The starting design is a 64-residue minibinder with three helices, set against a cupin 2 conserved barrel domain-containing protein from Fusobacterium ulcerans.

Target: MKKLYSFNQSEGKLIDKIINDDILMINHIILNKGEFLPEHCSNSNVYMVVVQGTITLQLGNKSEEEHINGTIVNIPNNIKMNVSNKSDGQLEFFVLKVLNPKLYQD

Starting design: MTDREIEAWLDLYPDERSLASYARRFARAAREGGGPQALSEASQRTWRAALRRLRRRRRERRAR

Co-folded model of the target and the binder:
């Protein structure tokens, strides 16, 4: 039997957990111009799916890079990252963590 | 960040290991700055919320 999940539209900043099952996580994030996520390390193998706008990513010790909508970025486990929207439009992206971080061992 | 945004952000750290790692980053920053007051008020609120969640998860694990 199929299961349905939904995600919301928002004009403001949104940080939303959509799926957290036994296998994977999917999160939904909306950032307006100048907004950012706290610096953190990836806790699983991550795919970021940019569906609107431009994501600015700073990974590890590398310089910032920008990726437009229609891009999927794969980030391995345990990579320091800074995620922001430095563009004029709204940034919307999904974060897929495969496998679910709860399955990883330190 | 508002309190609501802090809770939404911390919801992305459902496991004890990644939450503990996140909380340790605040502890390191505070030590390097001479104490917790070296952190912004928003960072201090986020750190306290992360520690509450971590303590809860540890209690839940031990209670089995």
């Amino acid at each position: 039997m199929k299961k349905l999940y939904s995600f919301n539209q928002s004009e403001g900043k949104l940080i939303d957990k959509i799926i957290n099952d036994d296998i994977l996580m999917i999160n939904h994030i909306i950032l307006n111009k100048g907004e950012f996520l706290p610096e953190h390390c990836s806790n699983s193998n991550v795919y970021m799916v940019v569906v609107q706008g431009t994501i600015t990513l700073q990974l590890g010790n590398k310089s910032e890079e920008e990726h437009i909508n229609g891009t999927i970025v794969n980030i391995p486990n345990n990579i320091k990252m800074n995620v922001s929207n430095k563009s004029d439009g709204q940034l919307e992206f999904f974060v897929l963590k495969v496998l679910n971080p709860k399955l990883y061992q330190d | 960040m508002t309190d609501r945004e802090i809770e939404a952000w911390l919801d992305l750290y459902p496991d004890e290991r990644s939450l503990a790692s996140y909380a340790r980053r605040f502890a390191r920053a505070a030590r390097e700055g001479g104490g917790p007051q070296a952190l912004s008020e928003a960072s201090q609120r986020t750190w306290r919320a992360a520690l509450r969640r971590l303590r809860r998860r540890r209690r839940e694990r031990r209670a089995r």

The binder's first helix lies on the target's strands, with W9 against target I15, L37, P38 and H40. Its second helix makes polar contacts, including salt bridges from R17 to target D106 and from R25 to target E39. Every structure here is a model, and every effect on binding is predicted from those models, not measured.

## Serine and isoleucine

What do E5S and L12I do? E5 grazes the target's K13, and L12 rests on its I15 and N27. The mutant comes out behind in the prediction. With no reliable pose to inspect, a poorer fit for branched isoleucine is only a guess.

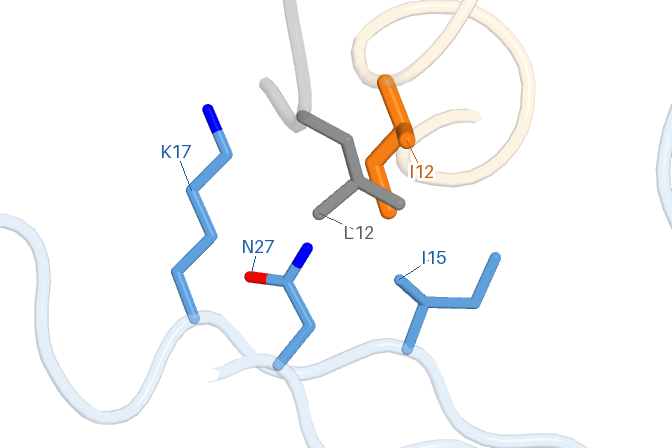
L12I near target I15, K17 and N27, with the old side chain gray, the new one orange and target residues blue. Each close-up shows one of several predicted models, with close polar atoms joined by dashes; the text follows the consensus of the predictions, so the two can differ.

## A ring at 12

What about E5A, L12F and D15H? Two of these positions are the same, and D15 brushes target N43, P101 and K102. The predicted effect is negative. The binder's placement is uncertain, though phenylalanine may be too bulky for leucine's site.

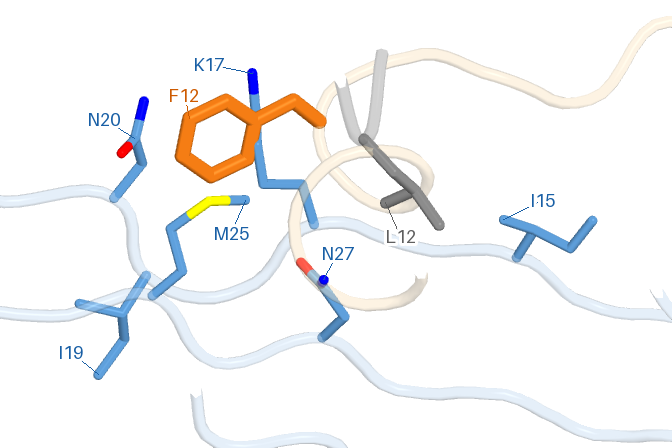
L12F laid onto the earlier pose, near target I15, K17 and N27.

## Glutamine at 25

How do R25Q, A42S and R57L fare? R25 pairs with target E39 and leans on C41, while the other two have no steady contact. This mutant comes out far ahead in the prediction and becomes the incumbent, with all three substitutions carried forward.

Q25 stays against target C41 and hydrogen-bonds to its backbone. S42 grazes target F36, L57 makes no lasting contact, and the binder's D11 backbone gains a hydrogen bond to target K17. A short, neutral amide may suit this backbone better than arginine, but its share of the gain is not isolated.

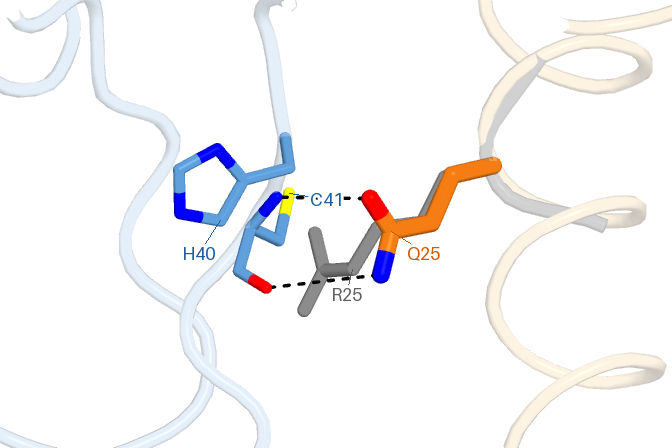
R25Q near target H40 and C41, with the old binder laid onto the new pose.

## The tryptophan

What follows from W9I, S21A and S43Q? W9 spans target I15, L37, P38 and H40, S21 skims target D106, and S43 has no regular partner. The predicted effect is strongly negative, and no trustworthy pose emerges. Isoleucine probably cannot cover the surface that the broad indole ring does.

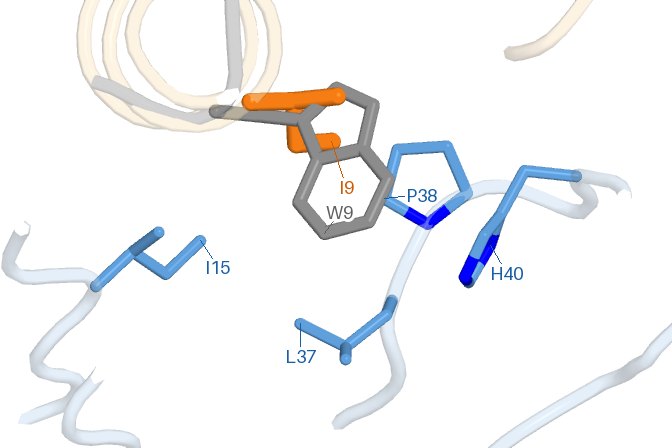
W9I laid onto the earlier pose, with target I15, L37, P38 and H40.

## Around the target's proline

What happens with M1L and T46F? Both original residues lie against target P38. The prediction puts the mutant far behind. Both replacements still touch P38, but the binder shifts. It gains contacts with target I15, K17 and K102 while its second helix loses links to H40, Y104 and D106, possibly displaced by the larger phenylalanine.

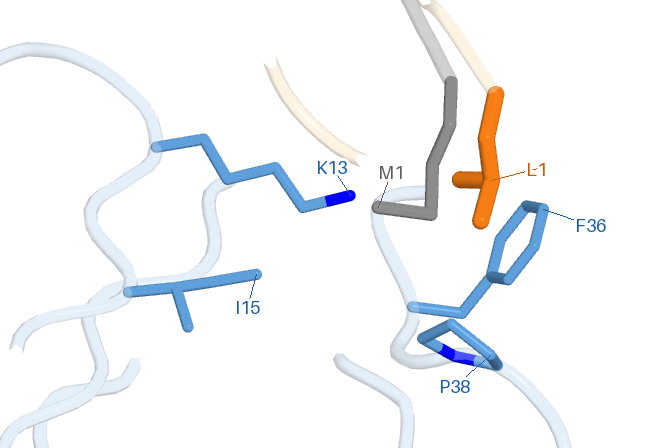
M1L with target K13, I15, F36 and P38.

## Lysine and threonine

What is the effect of L12K with P14T? L12 nestles against target I15, K17 and N27, and P14 lightly meets target K17 and N20. The mutant comes out well behind in the prediction, without a dependable pose. Lysine would put a like charge beside target K17, and losing proline may loosen the binder's loop.

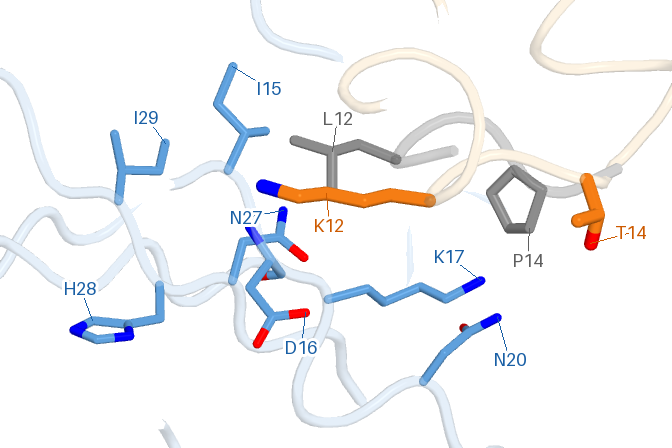
L12K and P14T laid onto the earlier pose, near target I15, K17, N20 and N27.

## Moving a tyrosine

How does E5Y, Y13A and S21D compare? In the incumbent, E5 forms a salt bridge with target K13, Y13 grazes target H40 and N43, and S21 is near target D106. The predicted effect is large and negative. The pose is unresolved, but tyrosine cannot keep the salt bridge, and D21 could repel target D106.

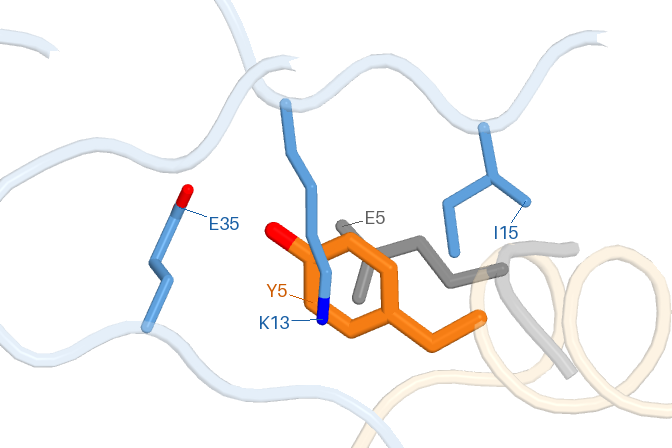
E5Y laid onto the earlier pose, with target K13, I15 and E35.

## Two acidic residues

What comes of E5D and R45E? E5 lies against target K13 and pairs with its charge, whereas R45 has no steady contact. The mutant comes out ahead in the prediction, and both substitutions pass into the new incumbent.

D5 keeps both interactions, E45 remains unengaged, and the binder's S42 now sits against target F36. The shorter acid might hold the lysine more snugly, though these contacts do not show which substitution helps.

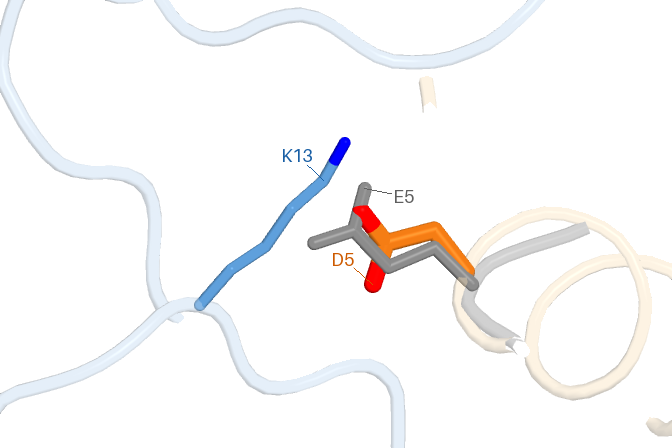
E5D beside target K13.

## Arginine at 29

What do A29R and T46L change? A29 has no stable partner, and T46 rests on target P38. Their predicted effect is strongly negative. R29 forms a salt bridge with target E39 and L46 still meets P38, but D5 loses target K13 and L12 loses target K17. The new bridge apparently cannot offset a weaker hold by the first helix.

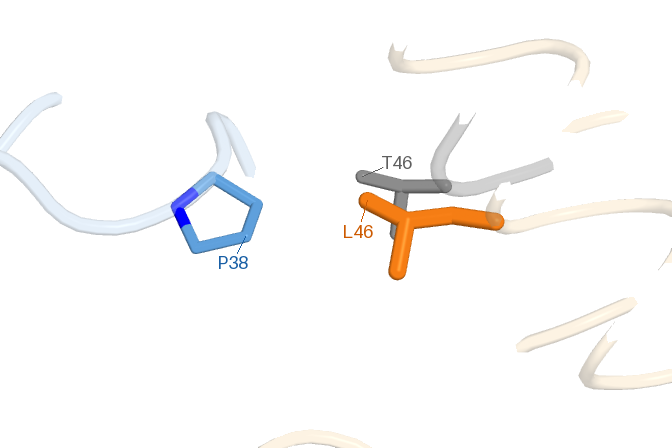
T46L beside target P38.

## The second helix's aromatics

How do Y22E and F26L perform? Y22 lies on target H40 and hydrogen-bonds to the backbone of target E39, a residue F26 only brushes. The mutant falls far behind in the prediction and cannot be placed reliably. Glutamate lacks the ring and the hydroxyl donor, and may also be repelled by target E39.

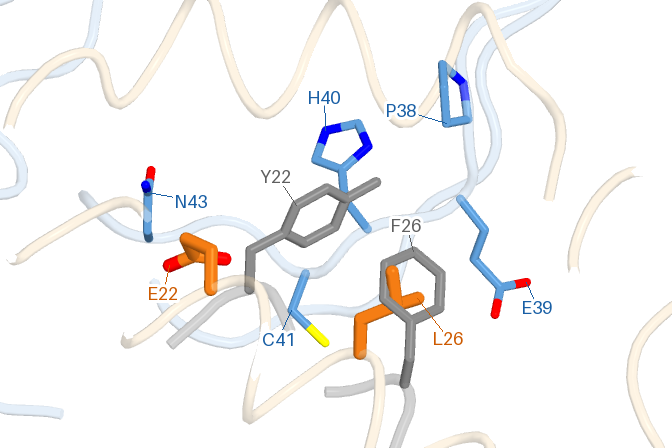
Y22E and F26L laid onto the earlier pose, near target E39 and H40.

## Opposite charges

And Y22E paired with A29R? Again, Y22 holds target E39 and H40, while A29 is free. Here too the predicted effect is large and negative.

In a shifted pose, E22 hydrogen-bonds to target N43, R29 reaches target E39 and C41, and Y13 finds target M25, N43 and K97. Packing on target K13, F36 and P38 is lost by D5, S42 and T46, respectively. The new contacts seem a poor trade for the original arrangement.

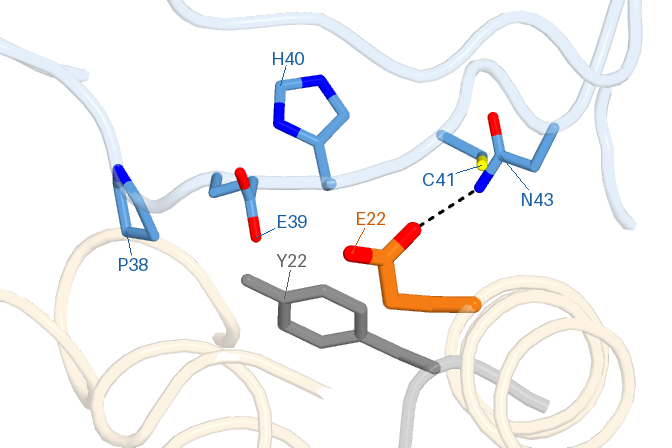
Y22E with target E39, H40 and N43.

## Across two helices

What if Y22E, A29R and T46L come together? This replaces the tyrosine on target H40, the uninvolved alanine and the threonine on target P38. The combination comes out far behind in the prediction. No convincing pose results, so the cause is unclear, though the missing tyrosine is a plausible contributor.

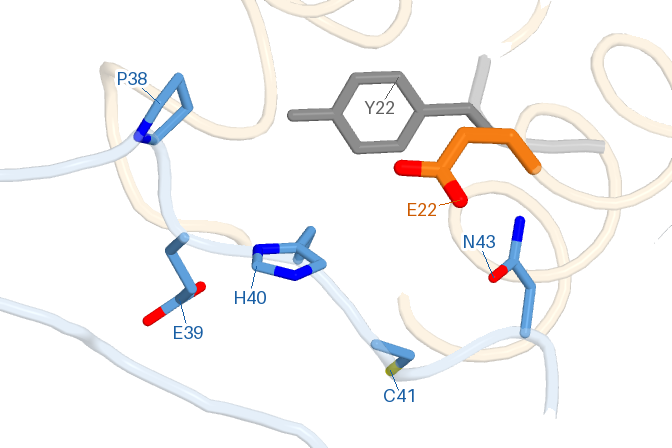
Y22E with target P38, E39 and H40.

## Two leucines

Where do F26L and T46L leave the design? F26 skims target E39, and T46 touches target P38. The predicted effect is negative. L46 keeps its contact, L26 has none, and A8 gains target I15. However, Y22 loses target E39 and H40, and D5 no longer packs against target K13. Either substitution might disturb how Y22 is seated.

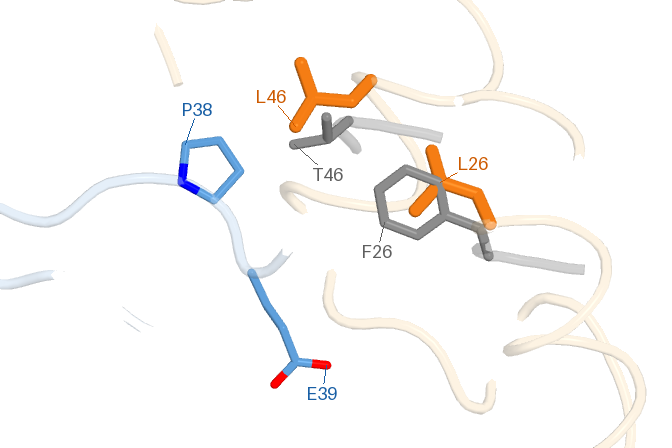
T46L and F26L with target P38 and E39.

## Arginine in the loop

What do Y13R, R28E and S42N bring? Y13 grazes target H40 and N43, R28 has no steady contact, and S42 lies on target F36. In the prediction, the mutant comes out well behind. N42 retains F36 and E28 stays unengaged, but R13 approaches target K97, suggesting repulsion between positive charges.

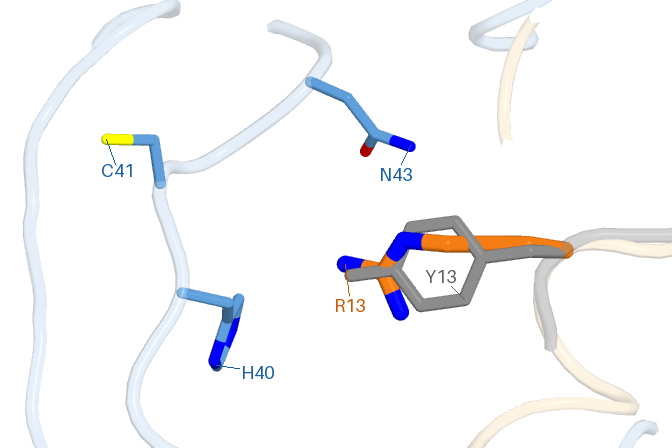
Y13R near target H40, C41 and N43.

## The first residue and an arginine

How about M1E and R24Y? M1 rests on target P38, and R24 forms a salt bridge with target D106. The predicted effect is sharply negative, and the pose is uncertain. Glutamate is probably a poor partner for the nonpolar proline, and tyrosine cannot supply arginine's charge.

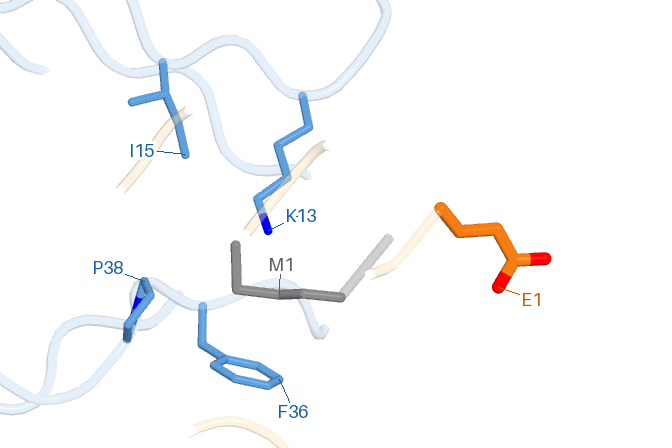
M1E laid onto the earlier pose, near target F36 and P38.

## Isoleucines and a proline

What results from W9I, E41P and T46I? W9 covers the target's patch from I15 to H40, T46 adjoins its P38, and E41 has no lasting contact. The prediction leaves this mutant far behind, with no credible pose. Losing the indole may again matter, and proline could distort the third helix.

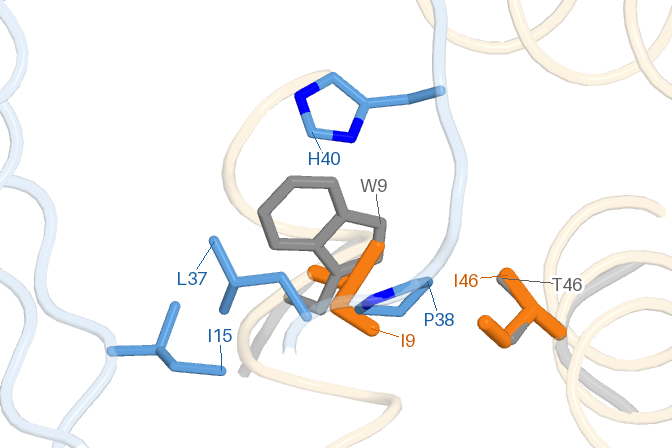
W9I and T46I laid onto the earlier pose, with target I15, L37, P38 and H40.

## Tryptophan in the loop

How does the design respond to Y13W, R24Q and R28H? Y13 lightly touches target H40 and N43, R24 pairs with target D106, and R28 is free. The mutant comes out behind in the prediction. W13 settles against H40, but neither Q24 nor H28 engages the target, and D5 loses its bridge to target K13. Two lost salt bridges likely outweigh the added packing.

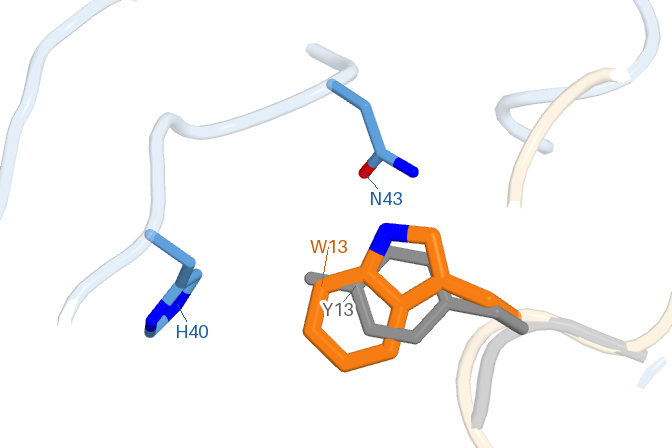
Y13W near target H40 and N43.

## What the target wants

The best design carries E5D, R25Q, A42S, R45E and R57L. It comes out far ahead of the start in the prediction, with a confidently modelled interface.

Final design: MTDRDIEAWLDLYPDERSLASYARQFARAAREGGGPQALSESSQETWRAALRRLRRLRRERRAR

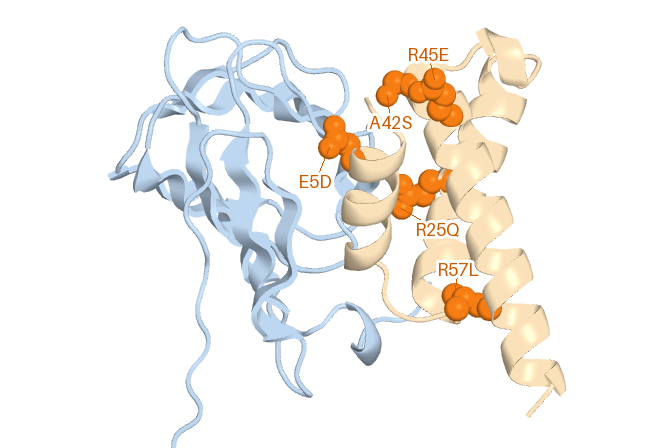
The final complex, with the target pale blue, the binder pale orange and side chains that differ from the start as orange spheres.

Since substitutions always come in groups, preferences at single positions are inferences. The predictions favor a nonpolar center, with the broad ring of W9 over target I15, L37, P38 and H40, and L12 beside target I15. M1 and a modestly sized T46 flank target P38, while small S42 meets target F36.

Around that center, they favor an acid at binder position 5 for target K13, and arginines at 17 and 24 for target D106. Y22 supplies a ring for target H40 and a hydrogen bond to the E39 backbone, and Q25 offers a neutral amide to the target's C41 backbone.

The predictions disfavor designs that shrink W9, replace L12 or Y22, enlarge T46, or put positive charges near target K17 or K97. An added salt bridge or ring contact brings no predicted gain here when established contacts are lost along the way.